Researcher: The target is an Fe2OG dioxygenase domain-containing protein, possibly just one domain of it, and the binder is a 63-residue minibinder.

Target sequence: MVSGSHFLEVNSFQKLIDTPFSGNVNAIGWRRELRGDFEEIAQKINQTDNITVVSARELGSLSLSPEGKMAREIILKDLQLLTDYGADPVLNLINHYEEDDFFFPTDVYSWHVDRSPIATDTFLCTYFGDSSEIISNESTIQKILIPEIRNQLERLYDGPEEGFNDFVAENFFDLHYEKTPGVKPFQLGIGHLWRLATDNPESPVLPCVHRAPRELTGPRLLLIC

Starting binder: STEEKNSLMAQYHAAWAELVASETDGDVTDAERSAIKRRIIDLYKQTKKAQNEYLYGDRGFEP

Co-folded model of the target and the binder:
Amino acid sequence: MVSGSHFLEVNSFQKLIDTPFSGNVNAIGWRRELRGDFEEIAQKINQTDNITVVSARELGSLSLSPEGKMAREIILKDLQLLTDYGADPVLNLINHYEEDDFFFPTDVYSWHVDRSPIATDTFLCTYFGDSSEIISNESTIQKILIPEIRNQLERLYDGPEEGFNDFVAENFFDLHYEKTPGVKPFQLGIGHLWRLATDNPESPVLPCVHRAPRELTGPRLLLIC
Amino acid sequence: STEEKNSLMAQYHAAWAELVASETDGDVTDAERSAIKRRIIDLYKQTKKAQNEYLYGDRGFEP
């Protein structure tokens, strides 16, 4: 078991779902060395857009080598494990996420947290391509605390001064973060299944700040829920 | 869709430019400026909703 200041690694799915978040730890990973040819799967999926949602039926219909079949069975097992847990996992093939340029970047390439109205966590596993990154909360500042960004938001707000923070939260402007210069992010890695704390009413810890990778090594094959 | 998102983003940028211009235009009332601000927020929300549907389908995450 490997431990960082804000993450833990465990050796089973049961430990992944049973280990509580506590203190500064808001990411738990099931470290695995997966066998099989996940690249073959990524290459054989019929891409329809920058993001292709791959159904279990489409995955099952692929004509695969023995190593590709091994990879498929691993993905199907992971989908079943998360479904049985009560999550709603999806498998995506990602060429590129759409970027935006609102008041500040608010796309998934920006450092961000996930927010949920109910007690749920984010699960993700990258089988091929580049992996997501995480960073400790103390190595970040919310973008809404940066004066230039805050000034733009104040420009839009028409209410009394004491209502401004509610305005920000109601519109989800508070989900994005700036990394402290010089701090090196932790790569989640390929094949590992991670559970990340979300911003939700029952969370005992701060939500996990993370971002999607630029797609530098080809399309990303990602399980997420 | 990508075309829908790009159209909403273009409208957002146009509305933001309108807000900026209104800040030095003595002919624009406070009520008119507030309407521009509401339109900017609405366009932002519509864009984020379209992005989330594209990214997550039915997961229900908030933008």

What is the site like?

Modeller: It includes an acidic target loop leading into Phe102 and Phe103, a helical patch with Arg155 and Leu156, and loops around Asp114 and Phe172. The binder meets these with two helices and a tail. All structures and outcomes here are computed, not measured.

Researcher: The first round is Leu55Val, in the binder's second helix, where leucine rests against target Tyr97. What happens?

Modeller: Predicted binding is about the same, so the starting design stays. Valine keeps target Tyr97 and reaches Ile51, while the binder's tail loses contacts. A smaller hydrophobic side chain seems sufficient here.

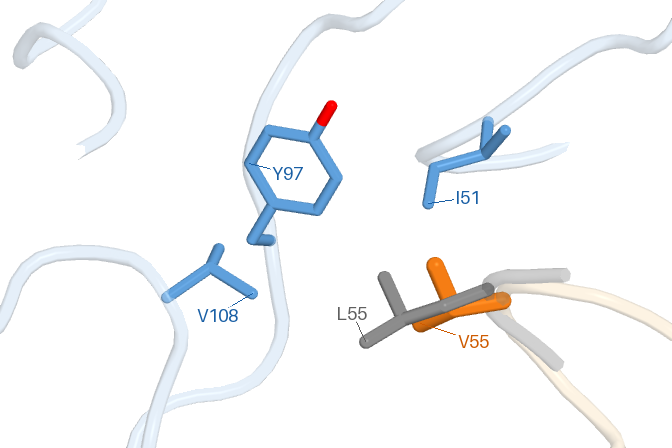
Leu55Val beside target Ile51, Tyr97 and Val108, with the old side chain gray, the new one orange and target residues blue. In every panel, a dashed line is a polar contact in that particular model; only those that persist from model to model count as bonds in the text.

Researcher: What about Glu23Ile in the first helix, with Ser34Asp and Tyr54Phe in the second? Glu23 forms a salt bridge with target Arg155, Ser34 hydrogen-bonds to target Asp158, and Tyr54 to target Asp49 and the Ile51 backbone.

Modeller: Together they are expected to hurt. Those polar links disappear, and Asp34 puts a negative charge beside target Asp158. Both the losses and the repulsion may contribute.

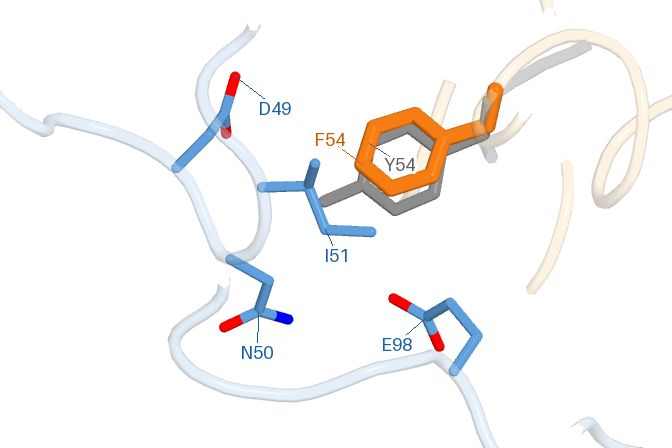
Tyr54Phe near target Asp49, Ile51 and Glu98.

Researcher: Next come Val20Lys, Ser34Trp and Arg59Met. Val20 grazes target Arg155, Ser34 bonds to target Asp158, and Arg59, in the tail, bonds to the backbone of target Cys225.

Modeller: This variant is far less likely to bind, by the model. It cannot be placed reliably, so its contacts are unknown. Lysine near the positive target Arg155 is one possible cause.

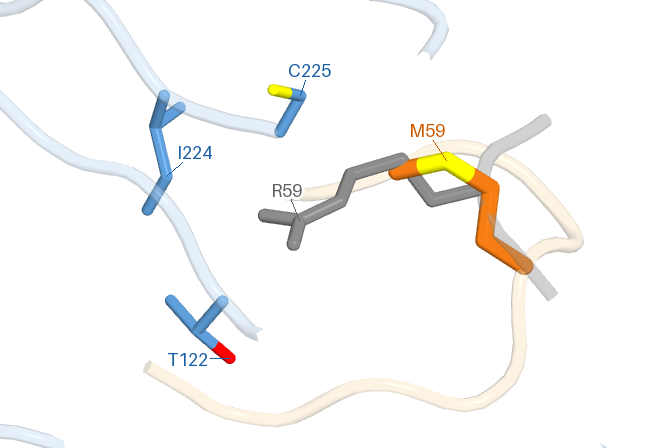
Arg59Met near target Thr122, Ile224 and Cys225.

Researcher: And Lys5Phe alone? This first-helix lysine makes a salt bridge with target Glu98 and bonds to the Glu99 backbone.

Modeller: Predicted binding is stronger, making this the best design so far. The ring lies against target Glu98 and Asp100, and binder His13 and Gln51 gain hydrogen bonds to that loop's backbone. Acidic side chains have carbon stems, and covering them may be worth more than a salt bridge competing with water.

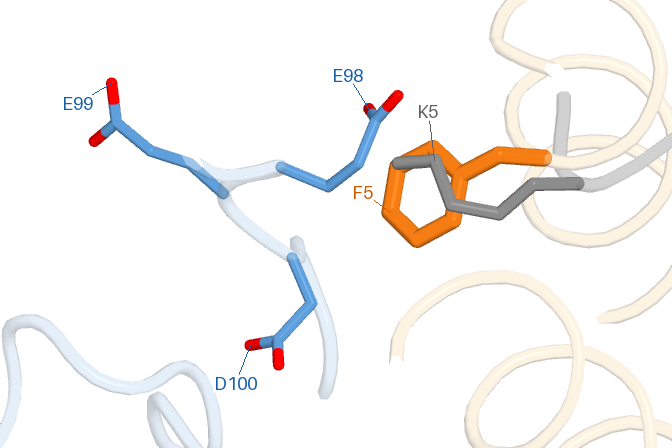
Lys5Phe beside target Glu98, Glu99 and Asp100.

Researcher: Keeping Phe5, what do Met9Phe, Trp16Ile and Phe61Leu do? Met9 touches target Asp101 and Phe102, Trp16 spans target Phe103, Gln152 and Leu156, and Phe61 meets target Ser116 and Thr120.

Modeller: The modelled interaction gets weaker. Phe9 and Leu61 still find partners, but Ile16 reaches only target Phe103, and binder His13 loses contacts with target Asp101. Losing tryptophan's reach could matter, though the mutations are not separated.

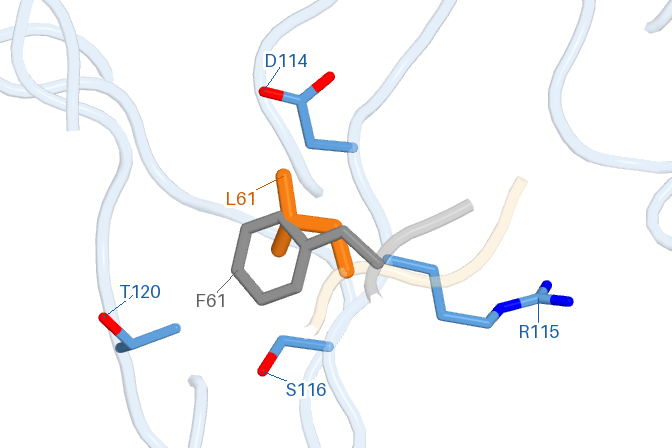
Phe61Leu near target Asp114, Ser116 and Thr120.

Researcher: How about Tyr12Phe, where the first-helix tyrosine leans on target Phe102?

Modeller: Predicted binding holds level, and Tyr12 stays. Phenylalanine touches target Phe102 and Phe103, suggesting that the hydroxyl is dispensable.

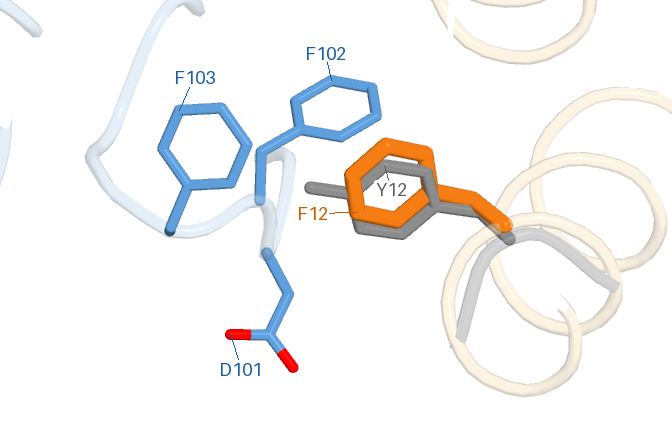
Tyr12Phe beside target Asp101, Phe102 and Phe103.

Researcher: Now Glu23Asp, Ile40Arg and Ile41Trp. Glu23 pairs with target Arg155, while on the second helix Ile40 contacts target Leu156, and Ile41 target Phe167 and Phe173.

Modeller: These are expected to hurt greatly, and no dependable arrangement emerges. Charge and bulk may fit poorly against this hydrophobic patch, and the shorter aspartate may fall short of its partner.

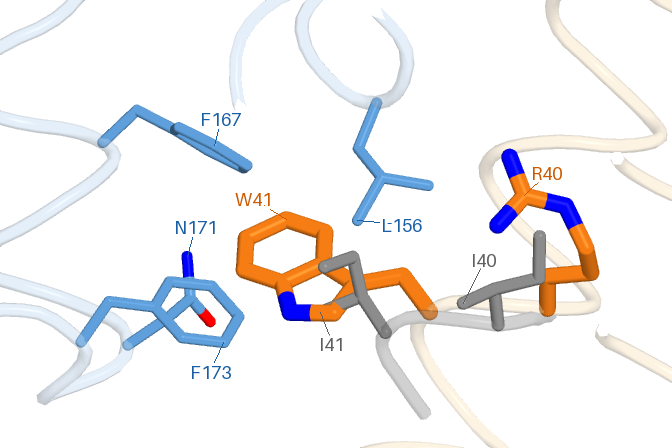
Ile41Trp and Ile40Arg, laid onto the earlier design's pose, near target Leu156, Phe167 and Phe173.

Researcher: What of Phe5Leu, Lys37Ala and Lys48Leu? Phe5 covers target Glu98 and Asp100. Lys37 pairs with target Asp158 and bonds to the Arg155 backbone, while Lys48 pairs with target Asp100 and bonds to Thr106.

Modeller: Predicted binding is much weaker, with no trustworthy structure to inspect. Alanine and leucine side chains cannot replace the lysines' polar links, which may explain it, although the Phe5 ring goes too.

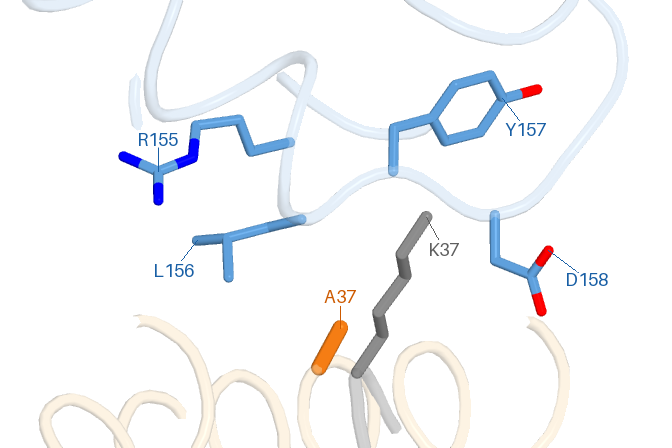
Lys37Ala near target Arg155, Leu156 and Asp158.

Researcher: This round combines Leu55Val with Phe61Ile and Pro63Phe in the tail. Leu55 touches target Tyr97, Phe61 target Ser116 and Thr120, and Pro63 only brushes the region around target His112.

Modeller: The variant is more likely to bind, by the model, and all three mutations carry forward. Phe63 settles against target Asp107, Val108 and His112, Val55 adds target Val108, and Ile61 meets target Asp114 and Ser116. Leu55Val alone made little difference earlier, so the tail is the likelier source, perhaps because the ring fills space that proline leaves open.

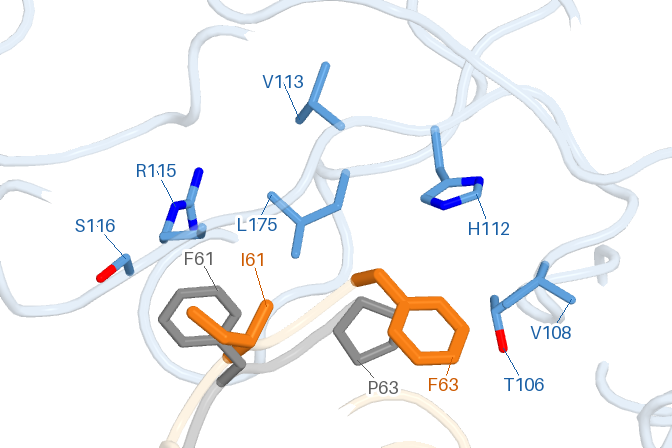
Pro63Phe and Phe61Ile near target Val108, His112 and Ser116.

Researcher: And Tyr12Trp, Trp16Phe and Lys45Thr? Tyr12 sits on target Phe102, Trp16 on target Phe103, Arg155 and Leu156, and Lys45 skims target Asn171.

Modeller: The modelled interaction is essentially unchanged, so none is kept. Trp12 covers target Phe102 and Phe103, Phe16 retains only the latter, and Thr45 stays marginal. One ring's growth may offset the other's shrinkage.

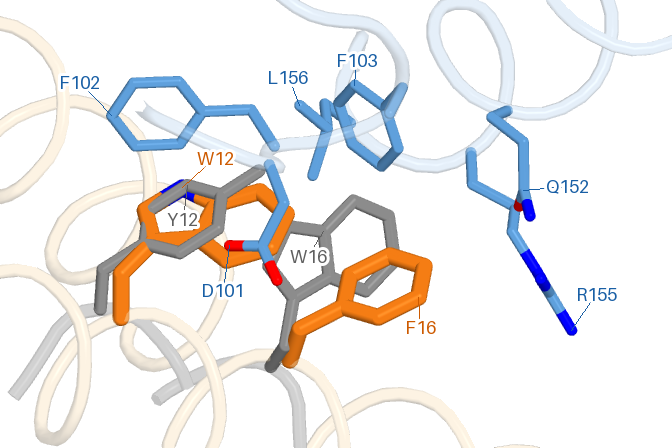
Trp16Phe and Tyr12Trp near target Phe102, Phe103, Arg155 and Leu156.

Researcher: Next are Met9Tyr, Lys45Tyr and Lys48Val. Met9 contacts target Asp101 and Phe102, Lys45 lies just by target Asn171, and Lys48 bonds to the side chain and backbone of target Thr106.

Modeller: Predicted binding is weaker. Tyr9 bonds to the backbone of target Asp101, and Tyr45 and Val48 reach target Phe172, but the Thr106 bonds vanish and binder Phe5 loses contacts. The new packing apparently does not compensate.

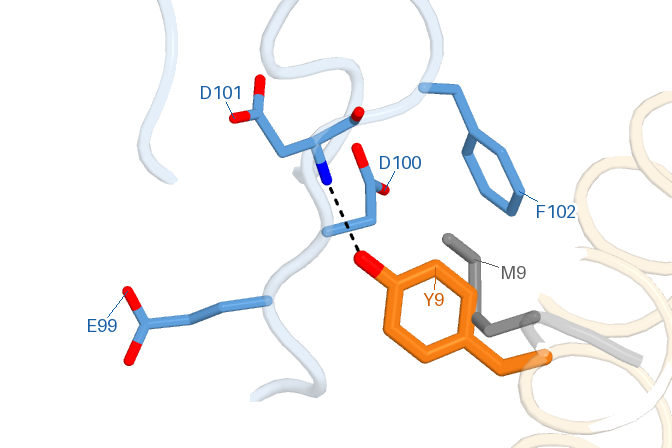
Met9Tyr beside target Asp100, Asp101 and Phe102.

Researcher: What about Tyr44Met, Thr47Met and Glu62Phe? Tyr44 touches target Phe102 and Phe173, and Thr47 shares that Phe102. Glu62 rests on target Phe172 and bonds backbone to backbone with target Arg115.

Modeller: This set is expected to hurt. The new residues keep those contacts, but binder Met9 loses target Phe102, and binder Lys37 its salt bridge. The methionines might shift how the helices sit, though the local contacts offer no clear explanation.

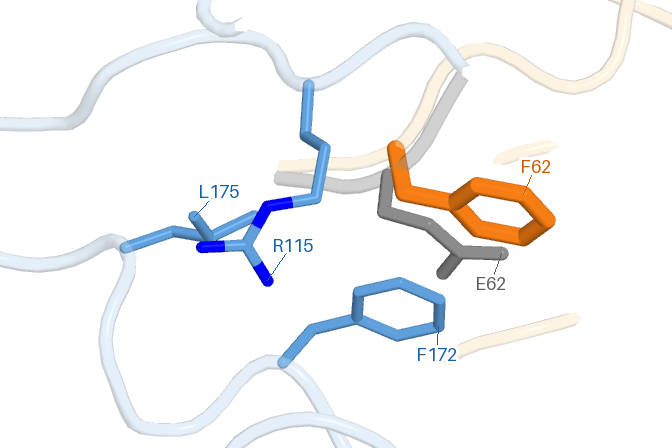
Glu62Phe near target Arg115, Phe172 and Leu175.

Researcher: Then Tyr54Ile, Arg59Pro and Phe63Leu? Tyr54 now lies against target Ile51 and Glu98, Arg59 engages target Asp88 and Cys225, and Phe63 covers target Asp107, Val108 and His112.

Modeller: By the model, it is about as likely to bind, so the best design so far stands. Ile54 keeps target Ile51, Leu63 keeps target Val108, and Pro59 has no stable partner. The contacts do not explain why these losses are tolerated.

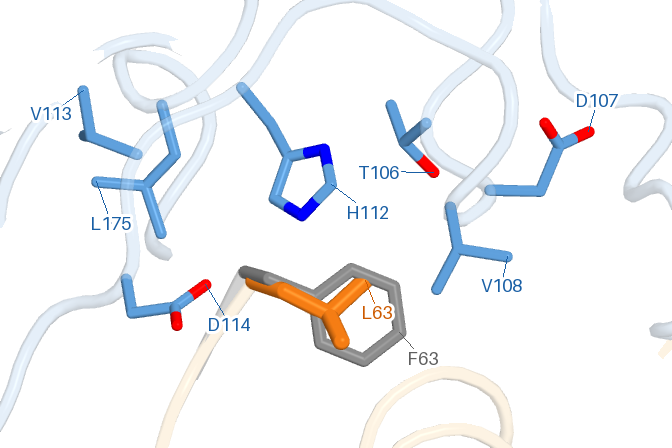
Phe63Leu near target Asp107, Val108 and His112.

Researcher: How does Tyr56His fare? This second-helix tyrosine hydrogen-bonds to target Asp114 and touches target Ile224.

Modeller: Predicted binding hardly moves, and Tyr56 remains. Histidine only grazes both partners, so these contacts seem to contribute little.

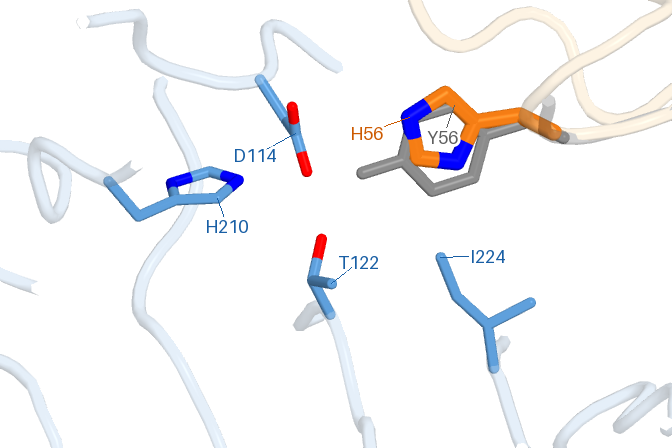
Tyr56His near target Asp114, His210 and Ile224.

Researcher: And Thr2Ser, Tyr12Phe and Glu62Phe? Thr2 bonds to target Glu98, Tyr12 meets target Phe102, and Glu62 contacts target Arg115 and Phe172.

Modeller: They are expected neither to help nor to hurt, and are not kept. Ser2 preserves the hydrogen bond, Phe12 adds target Phe103, and Phe62 retains both partners, plausibly since a backbone bond needs no particular side chain. That points toward the methionines as the trouble in the earlier Glu62Phe round.

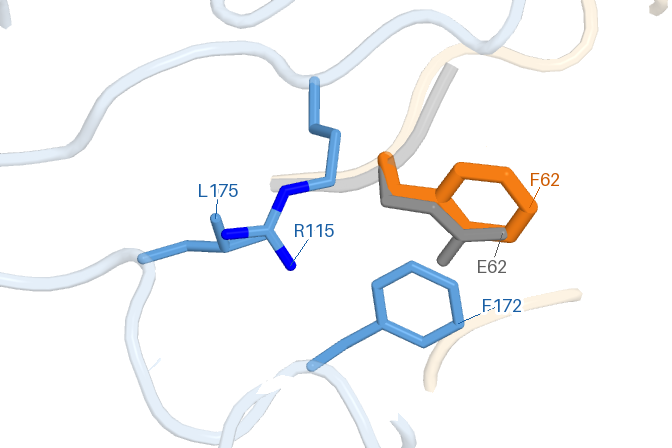
Glu62Phe beside target Arg115, Phe172 and Leu175.

Researcher: Now Glu23Trp, Lys48Thr and Tyr56Ile. The old residues make polar links to target Arg155, Thr106 and Asp114, respectively.

Modeller: The modelled interaction gets much weaker. Trp23 lies on target Arg155 without a salt bridge, Thr48 scarcely reaches target Thr106, and Ile56 makes no lasting contact. Since histidine is tolerated at binder position 56, the other two mutations are the likelier causes.

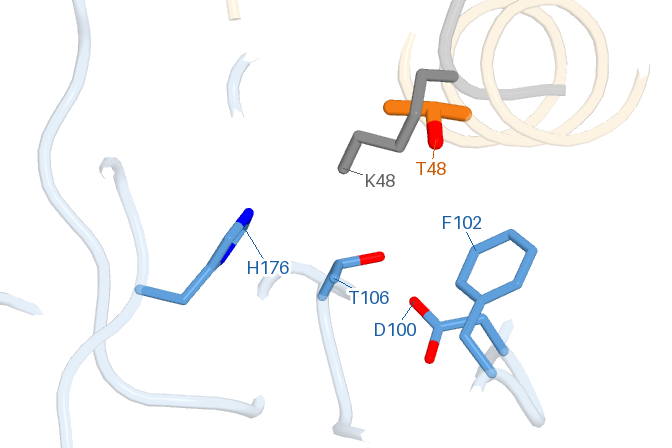
Lys48Thr near target Asp100, Phe102 and Thr106.

Researcher: What about His13Asn, Ile40Val and Asn52Trp? His13 bonds to the side chain and backbone of target Asp101, Ile40 touches target Leu156, and Asn52, on the second helix, has no consistent partner.

Modeller: Predicted binding is stronger, and all three are kept. Asn13 still bonds to target Asp101, Val40 retains target Leu156, and Trp52 gains target Phe172. That aromatic contact is a plausible reason, though no variant isolates it.

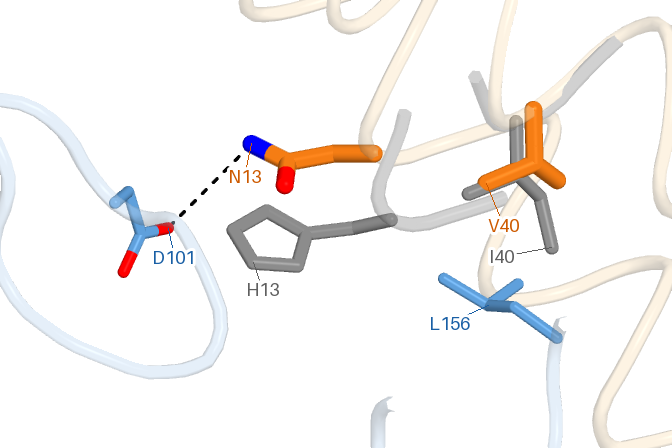
His13Asn and Ile40Val with target Asp101 and Leu156.

Researcher: Which design is best overall?

Modeller: That one, which carries Lys5Phe, His13Asn, Ile40Val, Asn52Trp, Leu55Val, Phe61Ile and Pro63Phe. Its predicted binding is far stronger than the starting design's, and its interface is modelled with confidence.

Final binder: STEEFNSLMAQYNAAWAELVASETDGDVTDAERSAIKRRVIDLYKQTKKAQWEYVYGDRGIEF

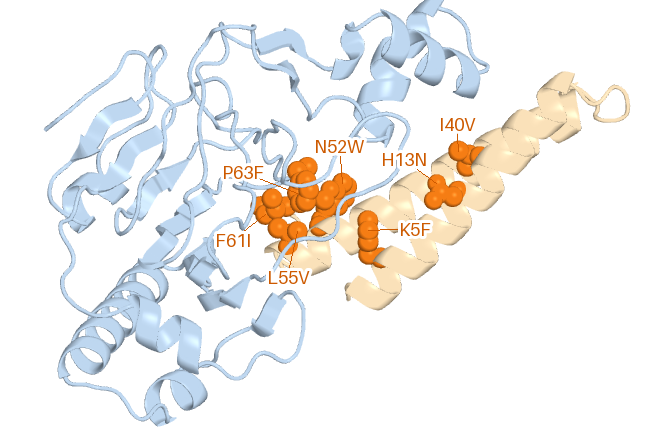
The final complex, with the target pale blue, the binder pale orange and side chains that differ from the start as orange spheres.

Researcher: So what does this target want from a binder?

Modeller: The predictions favor broad packing with a few polar anchors preserved. The clearest case is binder Phe5 against the target's acidic loop, the only gain from a lone mutation. Grouped mutations support Trp52 on target Phe172, and hydrophobic side chains at binder positions 55, 61 and 63 around target Val108 and Asp114. The favored designs also keep aromatic rings at 12, 16 and 44 around target Phe102 and Phe103, and compact hydrophobic residues at 40 and 41 against target Leu156 and Phe167.

The likely anchors are Glu23 for target Arg155, Lys37 for target Asp158 and Lys48 for target Thr106. Every variant replacing one has weaker predicted binding, though always alongside other mutations. With the same caution, the predictions disfavor acid or bulk at binder position 34, charge and bulk at 40 and 41, and paired methionines at 44 and 47. Binder positions 2, 56 and 62 appear more forgiving.